Researcher: The target is an Intrasporangiaceae protein of the polyketide cyclase / dehydrase and lipid transport family. Where does the minibinder sit on it?

Target: MARISGEVVIRRTPKKVFECVADERNEPSWNPRMKRVELLTPGPVGVGTRWAATAGTPRGSTDMVIEVTGYEPARRLDSVTQLPGMDIVGSVLFQGAPEGTRLRWRWDVRPRGALRAVGPLLGLVGRRQERQAWEGLRRHLEREGVRR

Starting binder: DEEEDEESEEIFKEFAERFEEIIEEKKREVRRRAKKRGGRGGSSRYKEAKRIIFKELVEEVFDLVDEYEDYMGDSFYDVLELMLEALIDFALSD

In silico complex, binder last:
Amino acid sequence: MARISGEVVIRRTPKKVFECVADERNEPSWNPRMKRVELLTPGPVGVGTRWAATAGTPRGSTDMVIEVTGYEPARRLDSVTQLPGMDIVGSVLFQGAPEGTRLRWRWDVRPRGALRAVGPLLGLVGRRQERQAWEGLRRHLEREGVRR
Amino acid sequence: DEEEDEESEEIFKEFAERFEEIIEEKKREVRRRAKKRGGRGGSSRYKEAKRIIFKELVEEVFDLVDEYEDYMGDSFYDVLELMLEALIDFALSD
């Protein structure tokens, strides 16, 4: 098991940041590694929402299913992501701050079978990828004509 | 800076070629064991053999990374991403 966490401060309100993040279909606009996202379930986004997503990798792409398991508008988003050979479980927290929003992520990466042997590498690579993605969110939200 | 950048790219290419050779050799070994084990009752032994080959692969790849780590500079993390994907693909292949 590998644990990945971090935080970024974004100069936008928690509501604005949450609305962008909670609709997974927005992620290709701010995370270059995310190629496509499709909503699999009916209705508004909430607990039980599932997304089919495709992420780019150095040699191609990988498919995943993301399920929302916790949903607190402007405060918290919980999910389980199923990938080939592993699951990722965790949360994104949105906390008000004087300058905007402190966004915190916490993921447990759970490889199965033989993939447990590369757990440390999953952690090392995953931490870097996550920081890059959330820094991309910050730049996306702070520069694109989105006003307070 | 330009001379270091060119040297780093050359070293990265050399690493990538050696890495690919290791991966392909292990893939060939798995295929060889699959051919020799093609009857009934070989599936459990095949899976055990593949598990052993994967552990050998991981060890050889880390040894290669150690050999090149001091020369790759900022490209080190690109190497790790590539290596991780290849290892995952190997582990999940049939």

Modeller: It lies along a largely hydrophobic helical stretch of the target, from A114 to Q129, and reaches loops bearing R33, T57, R59 and P84. All structures and binding outcomes here are model predictions, with no assay behind them.

Researcher: What does Y77→R + I88→E do? In the binder's third helix, Y77 rests against target L124 and R128, and I88 against L115.

Modeller: It is predicted to be severely damaging, leaving no reliable placement for the binder. Both edits put charge beside leucines, and the new arginine may also repel target R128.

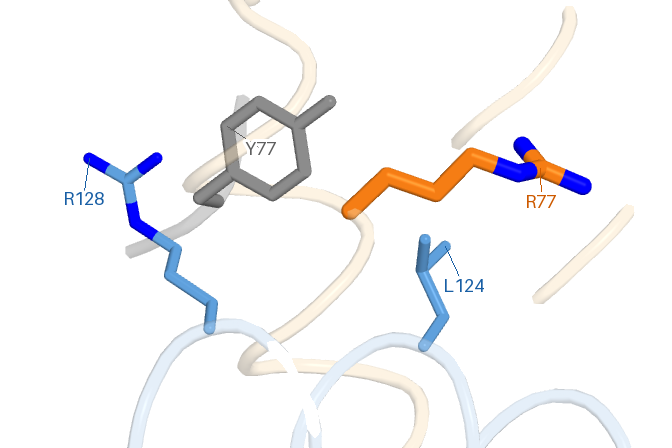
Y77→R overlaid on the earlier design's pose near L124 and R128, with the old side chain gray, the new one orange and target residues blue. These views use one predicted model apiece and draw its polar contacts as dashes; a bond that most other predictions lack is treated as absent in the text.

Researcher: And F62→Y + A86→Y? Binder F62, in the second helix, has no lasting target contact, while A86 grazes target R59.

Modeller: Predicted binding is improved, and this mutant becomes the parent sequence. Y62 hydrogen-bonds to the backbone of target A117 and touches P120, while Y86 lies against R59. The added hydroxyl and the added ring could each contribute.

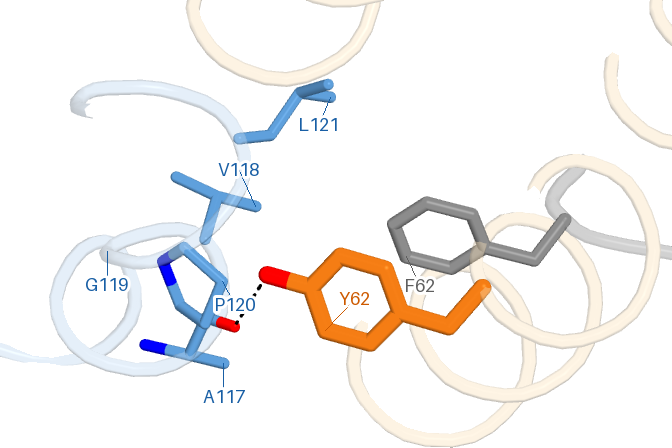
F62→Y beside target residues A117 to L121.

Researcher: What about V58→D + D74→Q? Binder V58 now contacts target A117 and V118, and D74 forms a salt bridge with R128.

Modeller: The modelled interface deteriorates, so the parent sequence stays. D58 only brushes A117, and Q74 hydrogen-bonds to target R128 and Q132. Giving up both hydrophobic contact and a charge pair probably explains it.

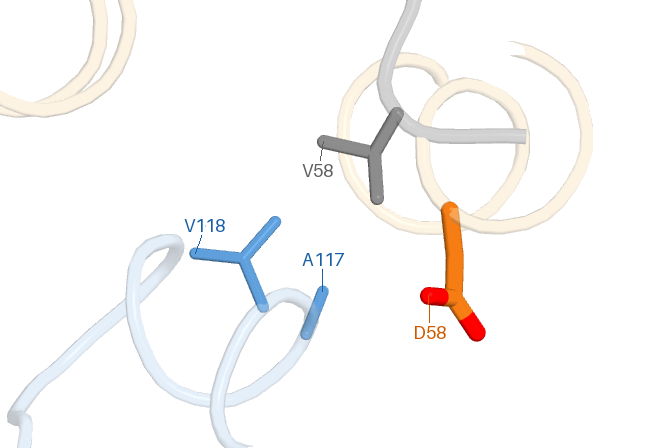
V58→D with target A117 and V118.

Researcher: Take E81→S + E85→L + A91→I + L92→F. Binder E81 bonds to target R33 and Q129, and E85 to T57 and the R59 backbone. A91 and L92 touch L115, with L92 also reaching P84.

Modeller: Predicted binding is sharply reduced, and no dependable complex emerges. Serine is short and leucine's side chain cannot hydrogen-bond, so losing the glutamates is a plausible cause, though the edits are not separated.

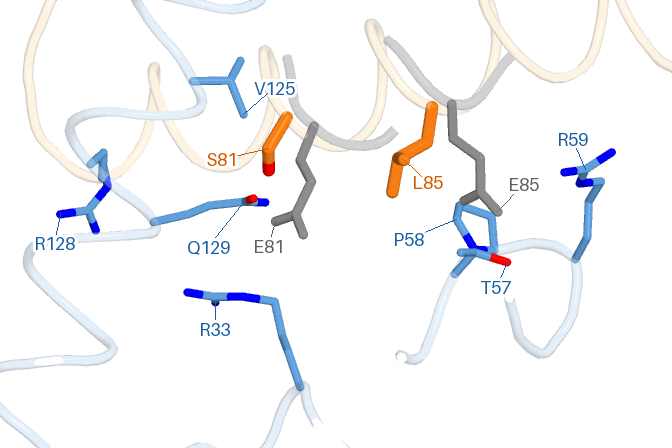
E85→L and E81→S among target R33, T57, R59 and Q129.

Researcher: How about E81→D + L82→Y + L84→M + L92→R? Binder E81 pairs with target R33, L82 meets P58 and R59, L84 nestles among V118, L121, L122 and V125, and L92 touches P84 and L115.

Modeller: The modelled interface deteriorates badly. D81 keeps its polar bonds and Y82 the old neighbours, but D81 and M84 lose target V125, M84 also loses V118, and R92 loses L115. Thinner hydrophobic packing may be responsible.

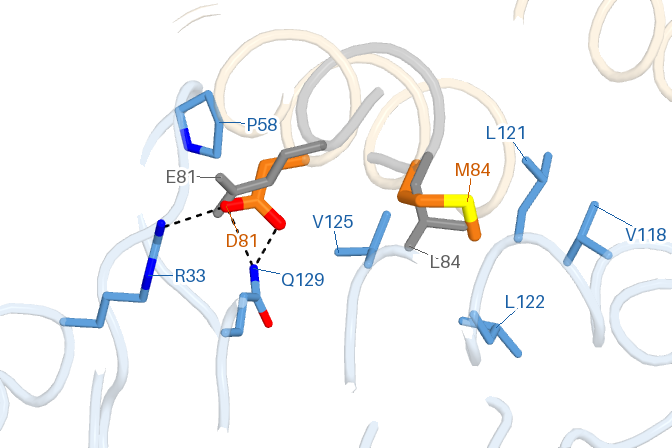
E81→D and L84→M near target R33, V118, L121, L122 and V125.

Researcher: What happens with Y77→I + L82→E? Binder Y77 leans on target L124 and R128, and L82 on P58 and R59.

Modeller: This is predicted to be highly advantageous, and it becomes the parent sequence. I77 adds target V125, E82 retains P58, and binder D74 gains bonds to R128 and R131. A compact side chain at 77 may let the helix settle, while an acid at 82 may suit the arginine-rich surroundings.

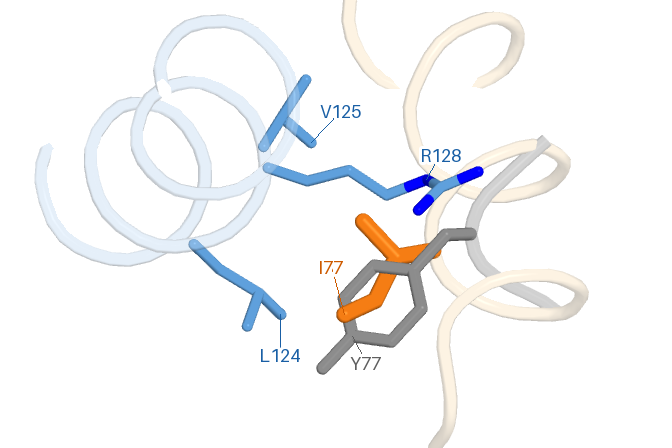
Y77→I against target L124, V125 and R128.

Researcher: Consider V58→Y + V61→F + D78→E + E85→Q. Binder V58 touches target A117 and V118, V61 skims L121, D78 pairs with R128, and E85 bonds to T57 and R59.

Modeller: Predicted binding is greatly reduced. Y58 keeps only V118, F61 and E78 make no lasting contact, and Q85 loses the hydrogen bonds. The larger side chains may disrupt the fit, and the missing charge at 85 could add to that.

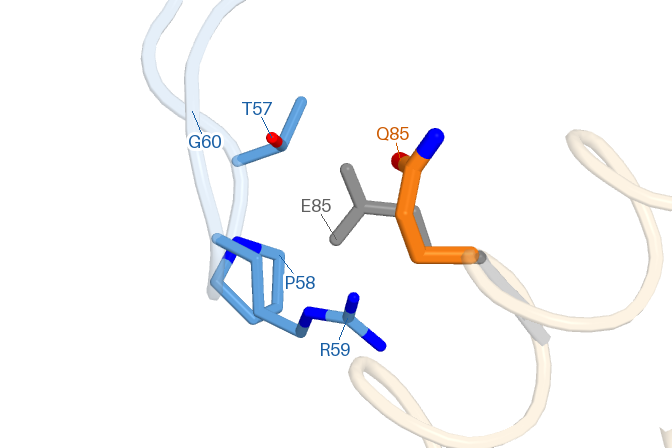
E85→Q beside the target loop from T57 to G60.

Researcher: And F54→M + I77→Y? Binder F54 covers target A114 and V118, and I77 meets L124, V125 and R128.

Modeller: The pair is predicted to be very damaging. M54 trades V118 for A117, Y77 loses V125, and binder D74 loses its backbone hydrogen bond with R128. This fits a preference for isoleucine at 77, though removing the ring at 54 may matter too.

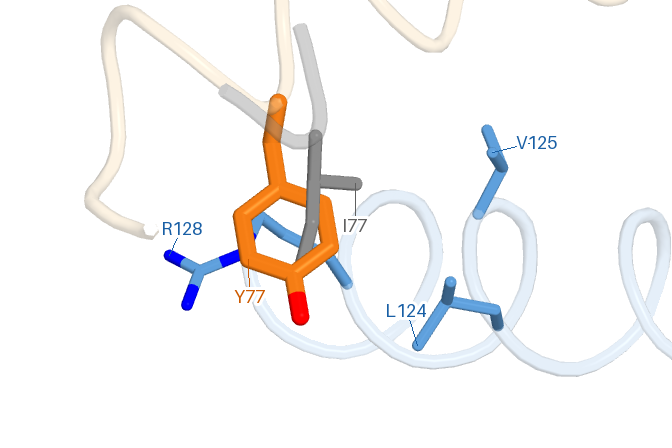
I77→Y with target L124, V125 and R128.

Researcher: What of L80→E + E85→D + L87→Q + L92→Q? Binder L80 lightly touches target L124 and V125, E85 bonds to T57 and R59, L87 contacts V118, and L92 meets P84 and L115.

Modeller: The modelled interface deteriorates drastically, with no trustworthy binding position. Polar replacements for the leucines probably suit this greasy surface poorly, and aspartate shortens the reach at 85.

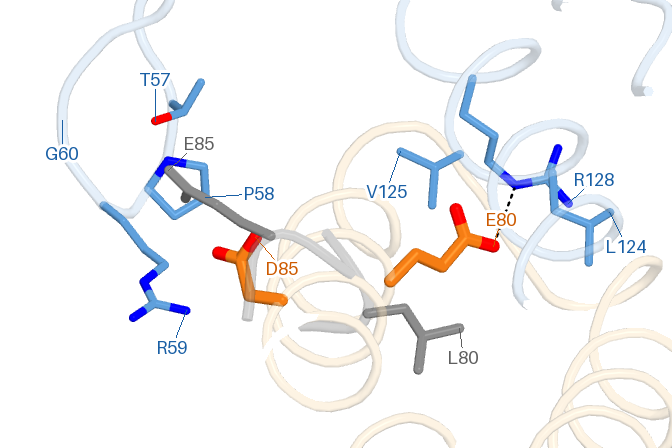
E85→D and L80→E near target T57, R59, L124 and V125.

Researcher: How does Y62→F + E85→D fare? Binder Y62 bonds to the target's A117 backbone and touches P120 and L121, while E85 bonds to T57 and R59.

Modeller: Predicted binding is much reduced. F62 retains only L121, and D85 keeps the R59 backbone bond but loses T57. Both the hydroxyl and glutamate's length may count, since each edit removes a hydrogen bond.

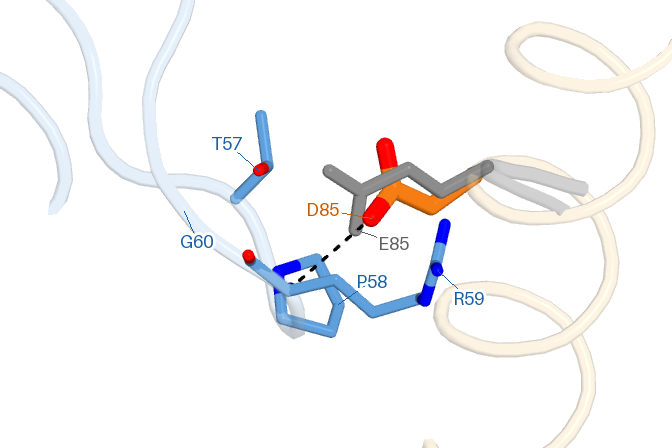
E85→D at target T57, P58 and R59.

Researcher: What about L84→I + A91→I? Binder L84 sits among target V118, L121, L122 and V125, and A91 touches L115.

Modeller: Predicted binding is essentially unchanged, and the parent sequence stays. I84 keeps the same neighbours and I91 adds target A114, while some contacts fade elsewhere. Both positions appear to accept a branched hydrophobic side chain.

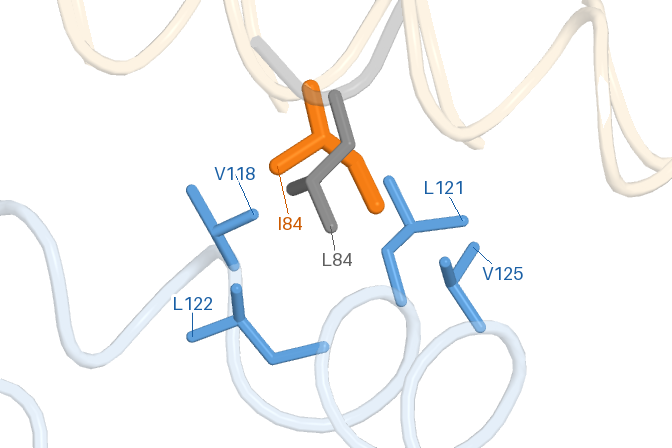
L84→I among target V118, L121, L122 and V125.

Researcher: And F54→Y + E85→Q? Binder F54 lies against target A114 and V118, and E85 bonds to T57 and R59.

Modeller: Here the modelled interface deteriorates markedly. Y54 loses V118, and Q85 stays beside T57 and R59 without hydrogen-bonding to them. An amide seems a poor substitute for the carboxylate, and a hydroxyl may be unwelcome at 54.

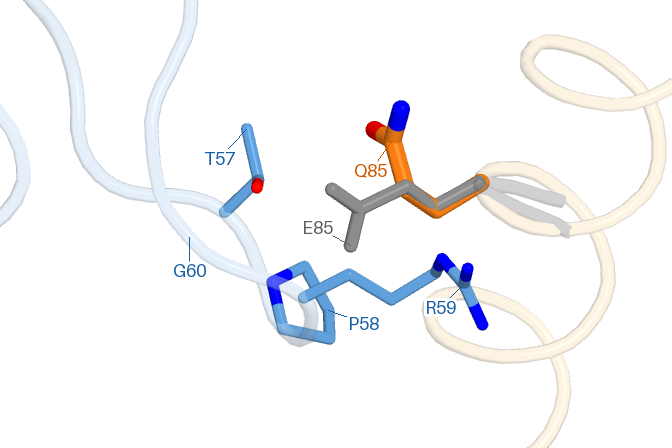
E85→Q next to target T57, P58 and R59.

Researcher: Take D74→Q + I88→K + D89→M + A91→T. Binder D74 forms salt bridges with target R128 and R131, and D89 with R59. I88 and A91 touch L115.

Modeller: That combination is predicted to be severely damaging, and the binder's placement becomes uncertain. It removes acids facing arginines and brings charge and polarity to L115, either of which could be costly.

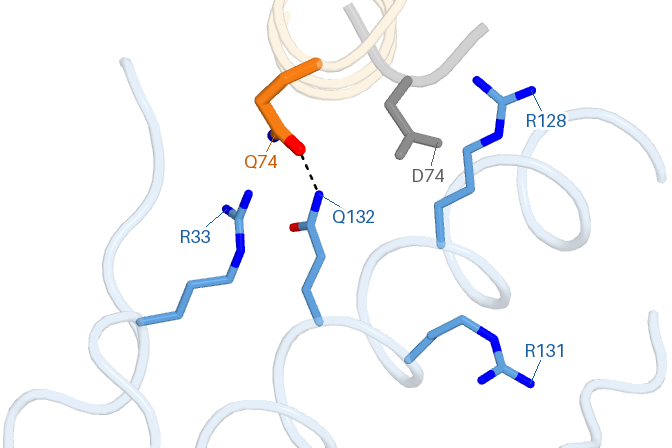
D74→Q near target R128, R131 and Q132.

Researcher: What does E85→K + L87→Q do? Binder E85 bonds to target T57 and R59, and L87 rests against V118.

Modeller: Predicted binding is steeply reduced, without a credible docked arrangement. Lysine cannot accept hydrogen bonds as glutamate does and may repel R59, while glutamine probably covers V118 poorly.

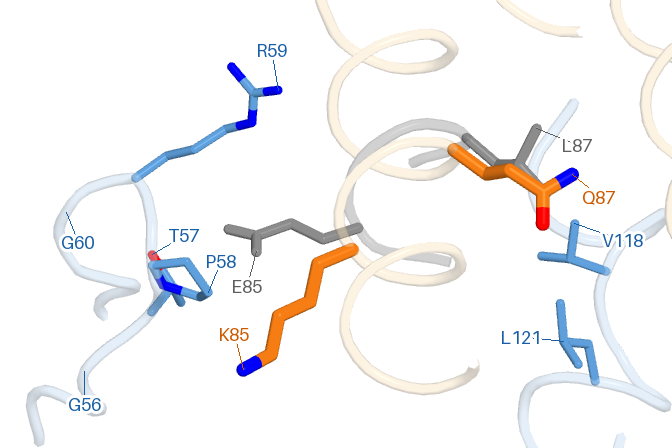
E85→K and L87→Q with target T57, R59, V118 and L121.

Researcher: How about E59→K + E85→A? Binder E59 has no persistent target contact, while E85 bonds to the target's T57 and R59.

Modeller: The modelled interface deteriorates substantially. Binder K59 also stays clear of the target, and A85 touches P58 and R59 but loses the hydrogen bonds. This points strongly to E85, although the charge reversal could act indirectly.

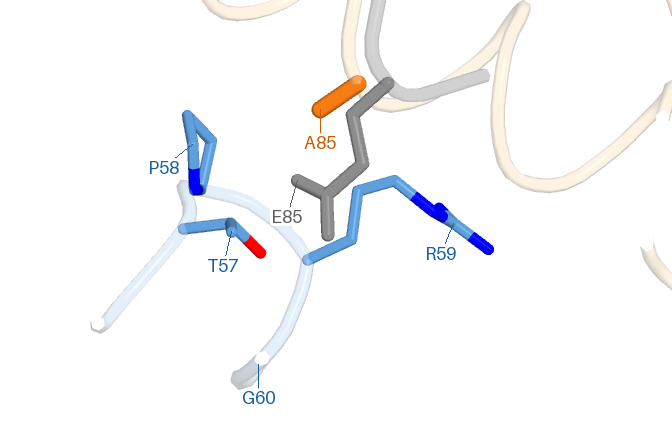
E85→A beside target T57, P58 and R59.

Researcher: And M72→I + D78→N + E82→F + D89→Q? Binder M72, in a loop, touches target L124, and E82 touches P58. D78 pairs with R128, and D89 with R59.

Modeller: Predicted binding is heavily reduced. I72 and N78 only graze target R128 and R33 respectively, F82 meets P58 and R59, and Q89 hydrogen-bonds to R59. The lost salt bridges and L124 contact probably outweigh anything the ring adds.

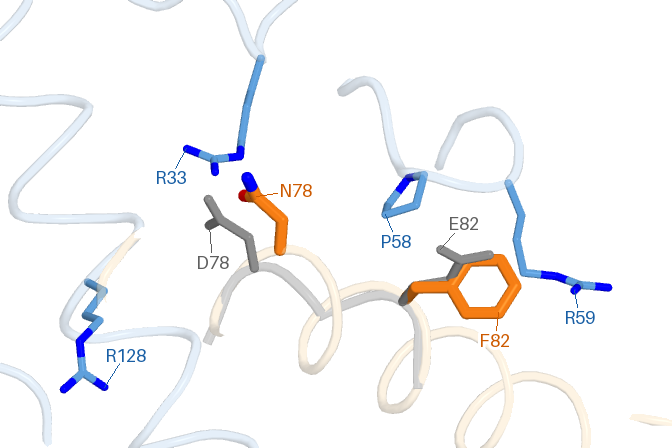
E82→F and D78→N near target R33, P58, R59 and R128.

Researcher: What about S8→K + R51→D + K55→L + D74→E? Binder S8, in the first helix, and R51 and K55, in the second, have no stable target contact. D74 pairs with target R128 and R131.

Modeller: The modelled interface improves, and these edits are kept. K8 remains out of contact, D51 touches target A114, L55 brushes A114 and A117, and E74 preserves the salt bridges. Binder E81 also gains one with R128. Less positive charge near the site may help, but these modest contact changes single out no edit.

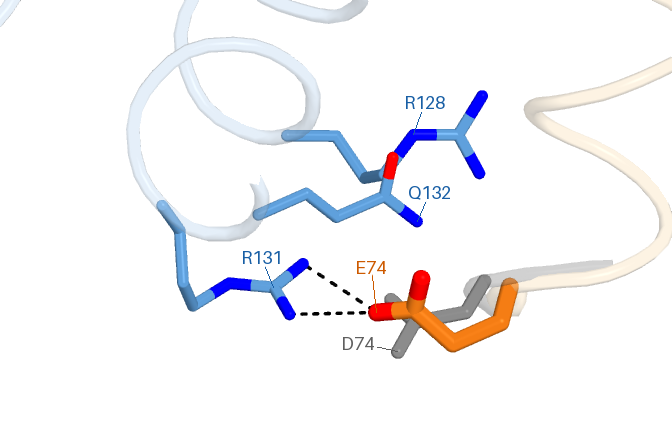
D74→E with target R128, R131 and Q132.

Researcher: Which design is best overall?

Modeller: That last mutant, whose predicted binding is greatly improved over the start, with a confidently modelled interface. It carries S8→K + R51→D + K55→L + F62→Y + D74→E + Y77→I + L82→E + A86→Y.

Final binder: DEEEDEEKEEIFKEFAERFEEIIEEKKREVRRRAKKRGGRGGSSRYKEAKDIIFLELVEEVYDLVDEYEDYMGESFIDVLEEMLEYLIDFALSD

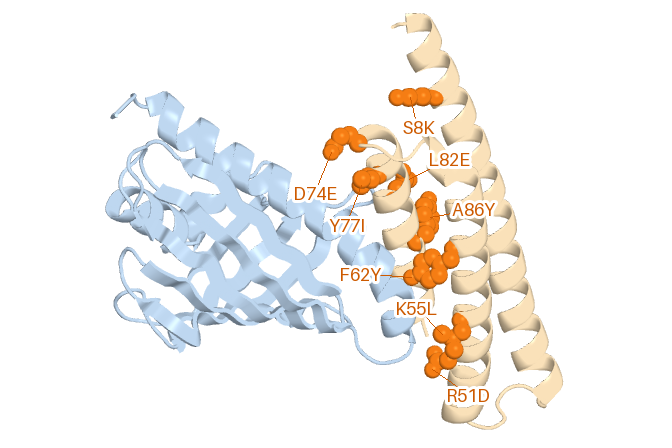
The final complex, with the target pale blue, the binder pale orange and side chains that differ from the start as orange spheres.

Researcher: So what does this target want from a binder?

Modeller: The predictions favor a hydrophobic core bordered by acids, though combined edits leave individual contributions uncertain. Binder F54, V58, L84, L87, I88, A91 and L92 cover the target's helical stretch, with isoleucine tolerated at 84 and 91. Tyrosine at 62 supplies a hydrogen bond to the target's A117 backbone, and isoleucine appears preferable to tyrosine at 77.

At the border, they favor aspartate or glutamate at binder 74 for target R128 and R131, D78 for R128, E81 for R33 and Q129, and E82, Y86 and D89 near R59. The most consistent signal is binder E85, whose length and charge seem to suit target T57 and the R59 backbone: every mutant replacing it has much weaker predicted binding. The predictions argue against making the core positions polar or charged, removing the bordering acids, or facing the target's arginines with positive charge.